User: The target is UPF0201 protein B6U94_00490 from Thermoprotei.

Target sequence: MKIKVRAIIYPTEDEERVIKCINNFFNLENIEVKKVGEQKVVIGTSMGHRALEKLYHALRREKVLDAARQYIKRGKSERSVVFYLNKQVAYVGRLSFASFEFGESPLGAIVVEIETSEPNKLIRWLTPRTKDGKPIEKVKPPDDP

Starting minibinder sequence: SEREKRKERYKRQLYPSANMFLRILKNGKITKEEAYQVFEYTFSPALEAAERAGDPEFVRELRRMKNEAKRRL

The two are predicted to dock like this:
Amino acid sequence: MKIKVRAIIYPTEDEERVIKCINNFFNLENIEVKKVGEQKVVIGTSMGHRALEKLYHALRREKVLDAARQYIKRGKSERSVVFYLNKQVAYVGRLSFASFEFGESPLGAIVVEIETSEPNKLIRWLTPRTKDGKPIEKVKPPDDP
Amino acid sequence: SEREKRKERYKRQLYPSANMFLRILKNGKITKEEAYQVFEYTFSPALEAAERAGDPEFVRELRRMKNEAKRRL
Repeated sequence: MKIKVRAIIYPTEDEERVIKCINNFFNLENIEVKKVGEQKVVIGTSMGHRALEKLYHALRREKVLDAARQYIKRGKSERSVVFYLNKQVAYVGRLSFASFEFGESPLGAIVVEIETSEPNKLIRWLTPRTKDGKPIEKVKPPDDP
Repeated sequence: SEREKRKERYKRQLYPSANMFLRILKNGKITKEEAYQVFEYTFSPALEAAERAGDPEFVRELRRMKNEAKRRL
């Protein structure tokens, strides 16, 4: 699977702090800052599910599996999943989902794009359904290149 | 002016962020100390840039607005 994570660096922010927000939840092999139009954007990319292991553990630590599943399912397509995290609270290691890139946080969201041939398996691995606060299954992550 | 554009951008980010943190605090998703930390990290770069530019009156103005917004928490 291919993972792409991006966030806008607003003029009132600094690059290092926005990168920290991303690194609190992702292990990315490549991180670059690009200018897209008049905006600076942090873009991180990685291959394989290990990029998502911090997020996997954060979802369980924060006990937000059922809510997170709803956000993630909303962004599912045949070969991809897209979802959004609150960038500002990510700085202190807090996981909070947003429905959109803009409008809920004045400084935008962390945009997570995951390309996989097995999006349903990804959702079941990251955000399994729960009963009595416990996951009802434990599946392996997608193994696609 | 460039100064007025920077002030307006800062203001448009500052007050909605305070309101967002207040909502997240009410939901128990972060502590007040965490909200203050995020608030400081988010808005100190603008102050530092104004300091580097040698504009102490602008720094005071931005700091005043930050303190006003922070009182919402």

Model: All structures and binding outcomes here are computed predictions, not measurements.

User: The first variant combines Gln13Asn and Tyr41Arg. Gln13, in the binder's first helix, hydrogen-bonds to target Thr12 and touches Leu107. Tyr41, in the second, rests against target Arg17, Cys21 and Tyr91, with a backbone hydrogen bond to Arg17. How does binding compare with the start?

Model: It is predicted to be far worse, with no reliable placement on the target. Asparagine may be too short to reach Thr12, and arginine puts a positive charge beside Arg17. Either could be responsible.

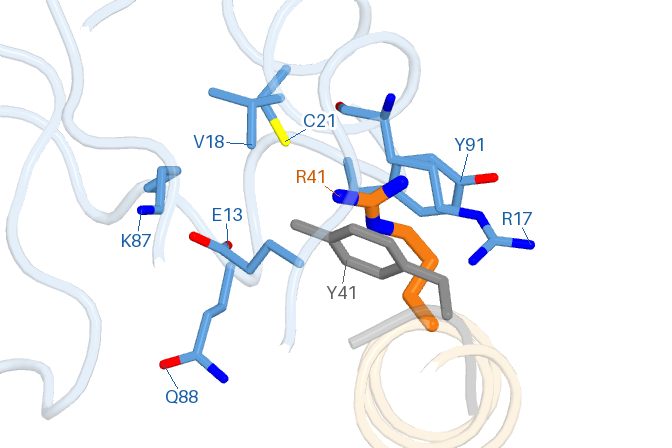
Tyr41Arg overlaid on the parent's pose near target Arg17, Cys21 and Tyr91, with the old side chain gray, the new one orange and target residues blue. Here and below, any dashes link polar atoms that lie close in one sampled model; some don't hold up in repeat predictions, and the text doesn't count them.

User: Binder Ile30, in a loop, leans on target Arg94. Glu34, in the second helix, forms a salt bridge with that arginine and touches Val92. What is the expected effect of Ile30Leu with Glu34Gln?

Model: They are expected to diminish binding, and the pose becomes uncertain. Neutral glutamine cannot keep the salt bridge, a plausible cause, though leucine's different branching may also matter.

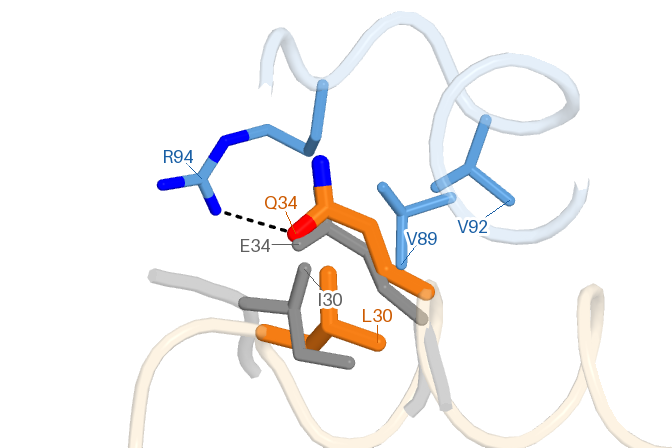
Ile30Leu and Glu34Gln near target Val89, Val92 and Arg94.

User: Thr42, in the binder's second helix, only grazes target Thr12, Gln88 and Leu107. Does Thr42Asn compromise binding?

Model: Yes, predicted binding is weaker, and no clear pose emerges. Such faint contacts don't explain the loss.

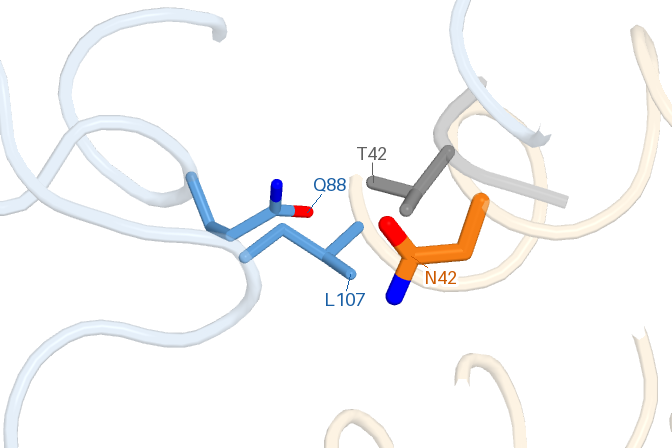
Thr42Asn near target Gln88 and Leu107.

User: Judge Ile30Val with Glu48Asp. Ile30 lies against target Arg94, while Glu48, in the second helix, just brushes target Arg17. Does binding drop?

Model: Yes, it is predicted to drop, without a dependable pose. Both side chains lose a carbon, which could thin the packing on Arg94 or, since aspartate is a poorer helix former, loosen the helix.

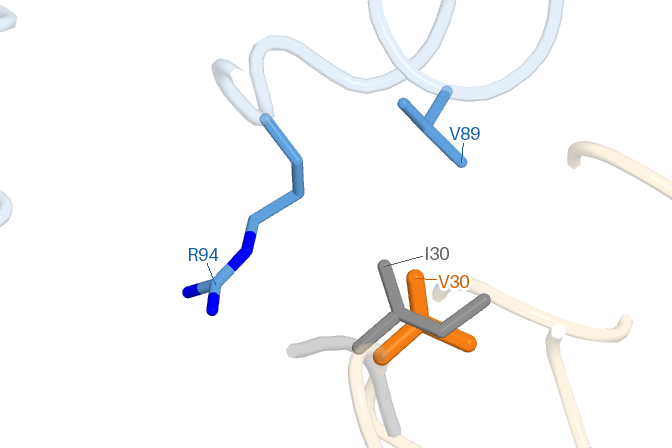
Ile30Val near target Val89 and Arg94.

User: For Thr42Val, at that position skimming target Thr12, Gln88 and Leu107, which way does binding move?

Model: Downward in the prediction, again with uncertain placement. Valine keeps threonine's shape and asparagine keeps polarity, yet neither substitutes for it, so both shape and hydroxyl may matter.

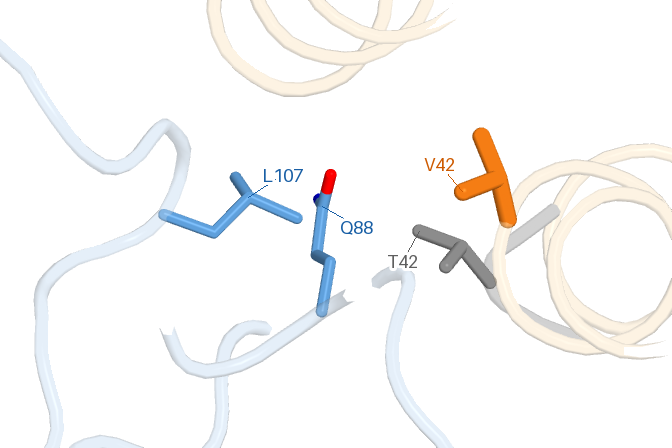
Thr42Val near target Gln88 and Leu107.

User: In the binder's first helix, Phe21 sits against target Gln88 and Val89, and Ile24 hardly reaches Asn86 and Val89. How does Phe21Tyr with Ile24Met compare with the parent sequence?

Model: It is predicted to bind far better and becomes the parent sequence. Tyr21 hydrogen-bonds to target Gln88, and Met24 settles against Val89. Binder Leu14, Met20 and Tyr41 gain contacts, while Val38 leaves Gln88. The added hydroxyl and the longer, flexible methionine probably suit this mixed polar and greasy patch, but their contributions cannot be separated.

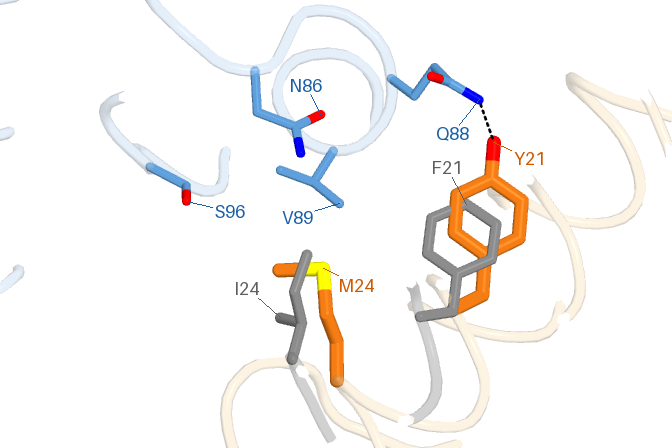
Phe21Tyr and Ile24Met near target Asn86, Gln88, Val89 and Ser96.

User: Ala46, in the binder's second helix, scarcely meets target Thr12. What should Ala46Phe do?

Model: It is expected to enhance binding, and this variant becomes the parent sequence. The pose shifts, with Phe46 lying against target Pro106 and Leu107. Binder Gln13 trades Thr12 for a hydrogen bond to the Leu107 backbone, and both it and Ser17 meet Pro106. The ring likely covers a hydrophobic loop surface that alanine cannot reach.

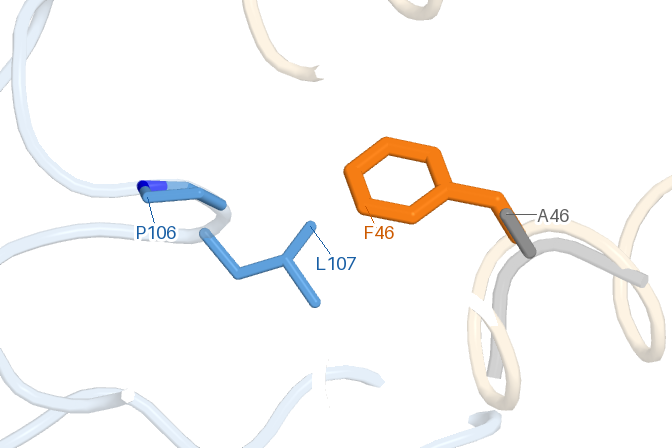
Ala46Phe near target Pro106 and Leu107.

User: Met20, in the first helix, now grazes target Asn86, Val89 and Ser96, and Val38, in the second, contacts Gln88 and Val89. Does Met20Lys with Val38Ile compromise binding?

Model: No, it roughly matches the parent sequence in the prediction, so the parent stays. Lys20 hydrogen-bonds to target Ser96, while Ile38 keeps valine's contacts and adds Val92. There seems to be room for a slightly larger hydrophobic residue, but extra contacts need not bring a gain.

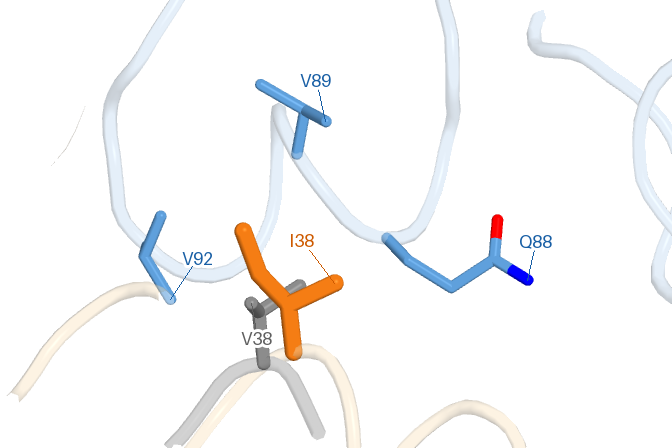
Val38Ile near target Gln88, Val89 and Val92.

User: Judge Lys29Arg with Thr42Asn. Lys29, in the binder's loop, brushes target Glu62 and Arg94, and Thr42 now rests on Pro106. Does binding drop?

Model: Yes, predicted binding drops sharply, and no reliable pose remains. Arginine preserves the charge, so suspicion falls on Thr42Asn, already unfavorable in the starting design, though Arg29 is not tested alone.

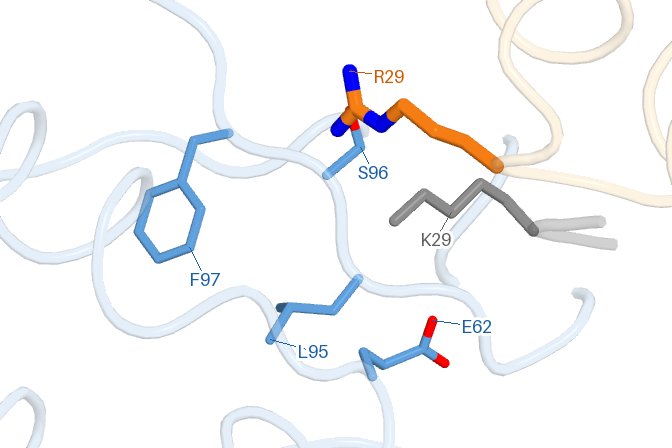
Lys29Arg near target Glu62, Leu95, Ser96 and Phe97.

User: Binder Val38 presses on target Gln88 and Val89, and Glu48 now touches Thr12. Which way does binding go with Val38Thr and Glu48Tyr?

Model: Steeply downward, according to the prediction. Thr38 keeps only Gln88, Tyr48 finds no stable partner, and the binder shifts, breaking Gln13's hydrogen bond to target Leu107. A hydroxyl probably suits Val89 less than a methyl does, though losing the Thr12 contact may contribute.

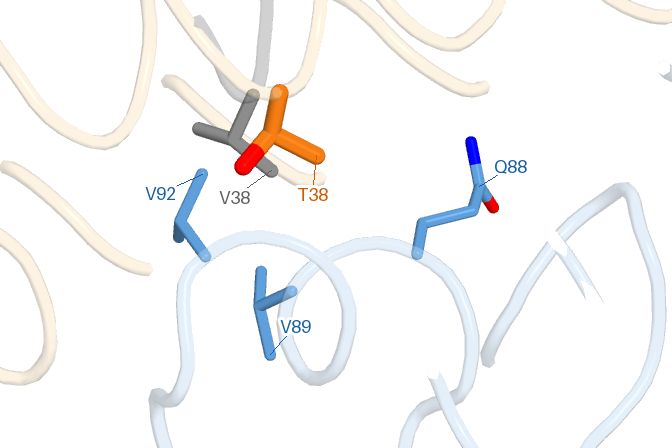
Val38Thr near target Gln88, Val89 and Val92.

User: Lys32 and Glu40, in the binder's second helix, have no lasting target contact. How does Lys32Arg with Glu40Asp compare?

Model: It is predicted to bind comparably, and the parent sequence is kept. Neither new residue engages the target and both keep their charge, which likely explains the tolerance.

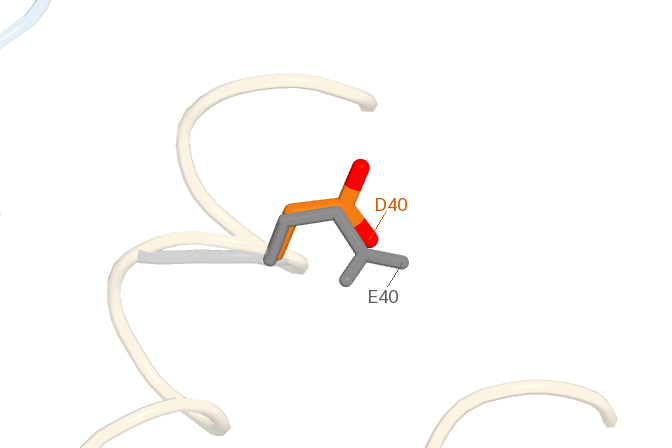
Glu40Asp, with no target residue close enough to draw.

User: What is the expected effect of Thr42Asn alone in this parent sequence, where Thr42 contacts target Pro106?

Model: It is expected to diminish binding greatly, leaving the placement unresolved. It therefore needs no help from Lys29Arg to do harm. The bulkier, more polar amide may fit poorly against the proline ring.

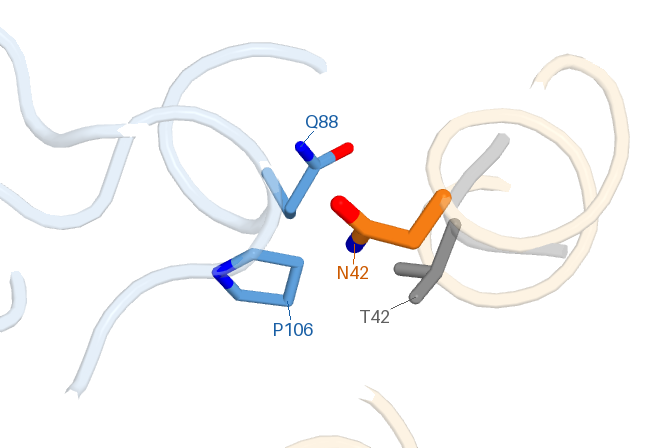
Thr42Asn overlaid on the parent's pose near target Gln88 and Pro106.

User: Binder Lys29 skims target Glu62 and Arg94, and Val38 nestles against Gln88 and Val89. Does Lys29Trp with Val38Trp compromise binding?

Model: Yes, severely in the prediction. Trp29 only grazes Arg94, and Trp38 only Gln88. The binder shifts, pulling Gln13 off target Pro106 and Leu107, and Tyr21 off Val89. Tryptophan is probably too large for a site that takes valine or isoleucine, although Trp29 may share the blame.

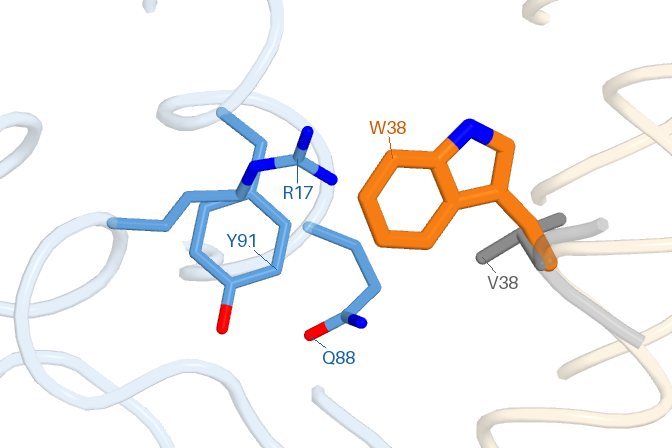
Val38Trp near target Arg17, Gln88 and Tyr91.

User: Judge Ile30Val with Glu34Asp. Both original residues engage target Arg94, Ile30 by packing and Glu34 by a salt bridge, and Glu34 also touches Val92. Does binding drop?

Model: Yes, it is predicted to fall a long way, with no trustworthy pose. Aspartate keeps the charge, but both residues are shorter, suggesting that reach matters around Arg94.

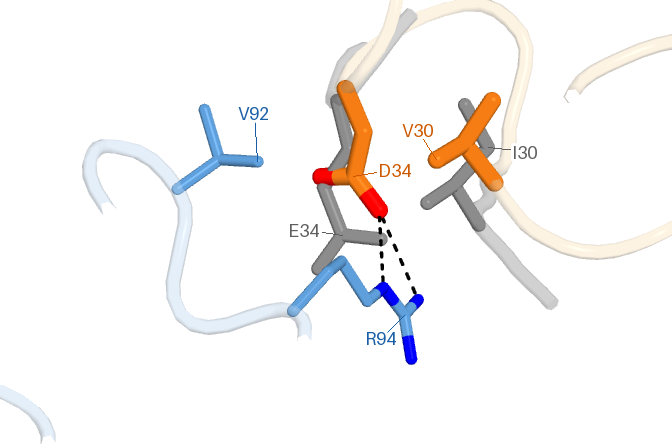
Ile30Val and Glu34Asp near target Val92 and Arg94.

User: Arg52, in the binder's second helix, lies against target Thr12. In which direction does Arg52Glu move binding?

Model: Strongly downward in the prediction. Glu52 has no steady contact, and the pose shifts. Binder Ser17 and Tyr21 gain hydrogen bonds to target Gln88, but Gln13 loses its bond to Leu107 and Tyr21 leaves Val89. Arginine's length or charge may help, since target Thr12 is followed by acidic Glu13 and Asp14.

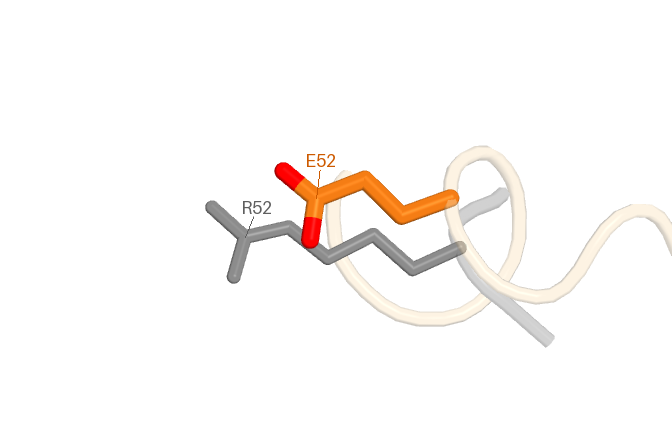
Arg52Glu, with no target residue close enough to draw.

User: In the same helix, Glu48 rests on target Thr12 and Ala49 just brushes it. How does Glu48Lys with Ala49Tyr compare?

Model: It is predicted to bind about as well, so the parent sequence is unchanged. Lys48 keeps the contact, Tyr49 remains marginal, and binder Arg52 gains a hydrogen bond to the backbone of target Pro11. A long, flexible side chain may matter more than charge at position 48.

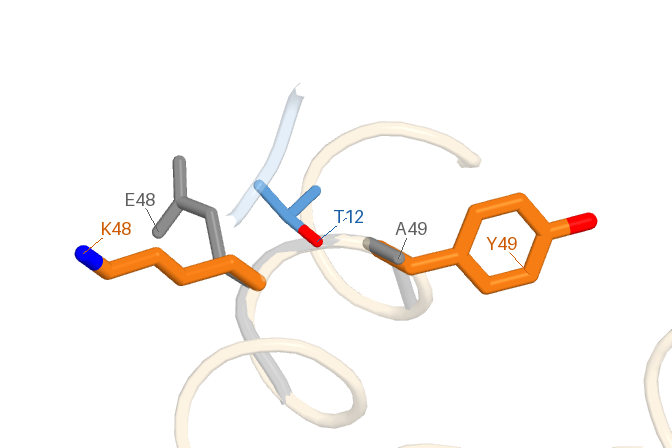
Glu48Lys and Ala49Tyr near target Thr12.

User: What is expected from Ile30Gly with Glu48Asp, where the original residues contact target Arg94 and Thr12, respectively?

Model: Much weaker predicted binding, with no settled pose. Glycine removes the side chain lying on Arg94 and may loosen the loop, while aspartate may fall short of Thr12. Either could account for it.

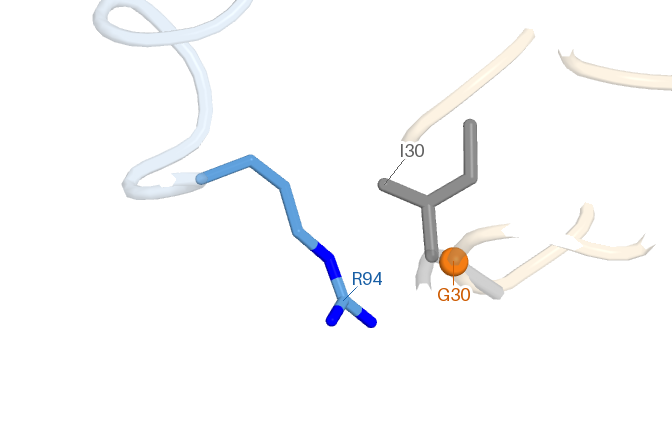
Ile30Gly near target Arg94.

User: Does Arg52Tyr, replacing the arginine that leans on target Thr12, compromise binding?

Model: Yes, the predicted loss is large. Tyr52 makes no lasting contact, and binder Gln13 again loses its hydrogen bond to target Leu107. Since neutral tyrosine fares poorly too, repulsion alone seems insufficient. Arginine's own reach or positive charge probably steadies this end.

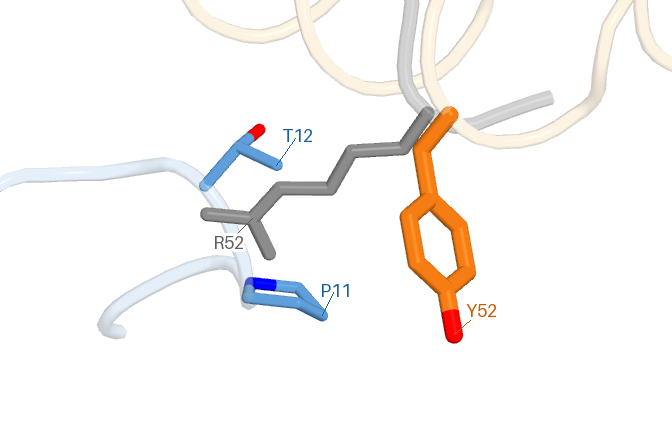
Arg52Tyr near target Pro11 and Thr12.

User: Judge Tyr21Gln with Gln37Leu. Tyr21 now sits against target Val89, and Gln37, in the second helix, hardly touches Val92. Does binding drop?

Model: Yes, predicted binding drops heavily, and the placement is uncertain. Losing the aromatic ring over Val89 is the likelier cause, though Leu37 cannot be excluded.

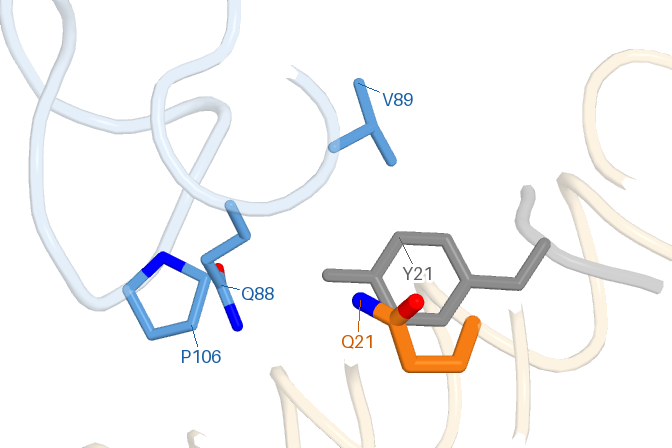
Tyr21Gln near target Gln88, Val89 and Pro106.

User: Which design comes out best overall?

Model: The one carrying Phe21Tyr, Ile24Met and Ala46Phe. It is predicted to bind far better than the start, with a confidently modelled interface.

Final sequence: SEREKRKERYKRQLYPSANMYLRMLKNGKITKEEAYQVFEYTFSPFLEAAERAGDPEFVRELRRMKNEAKRRL

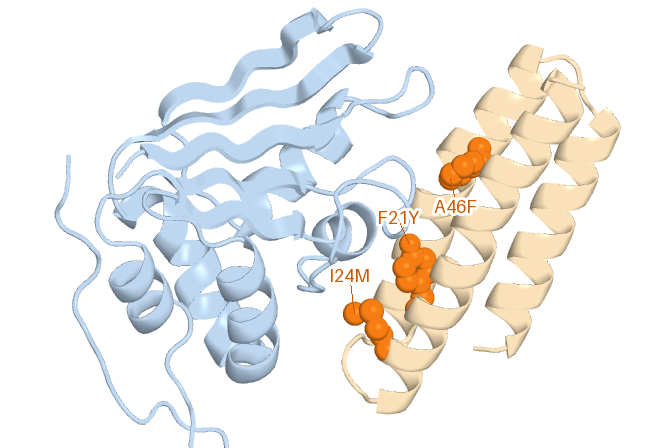
The final complex, with the target pale blue, the binder pale orange and side chains that differ from the start as orange spheres.

User: What does this target want from a binder?

Model: The predictions favor covering two hydrophobic patches. Target Pro106 and Leu107 take binder Phe46, alongside Thr42, Ser17 and Gln13, which hydrogen-bonds to the Leu107 backbone. Target Val89 takes aromatic Tyr21, flexible Met24 and a modest hydrophobic residue, valine or isoleucine, at position 38.

Around these, the predictions favor Ile30 and a full-length acidic Glu34 at target Arg94, and Tyr41 across target Arg17, Cys21, Gln88 and Tyr91. At target Thr12 they favor binder Pro45, Arg52 and a long side chain at 48. Binder positions 20, 32, 40 and 49 appear more forgiving.

The clearest things to avoid are asparagine or valine at binder position 42 and glutamate or tyrosine at 52. Evidence from paired mutations also argues, less firmly, against shortening 13, 30, 34 or 48, neutralizing 34, removing the rings at 21 or 41, and making 38 polar or very bulky.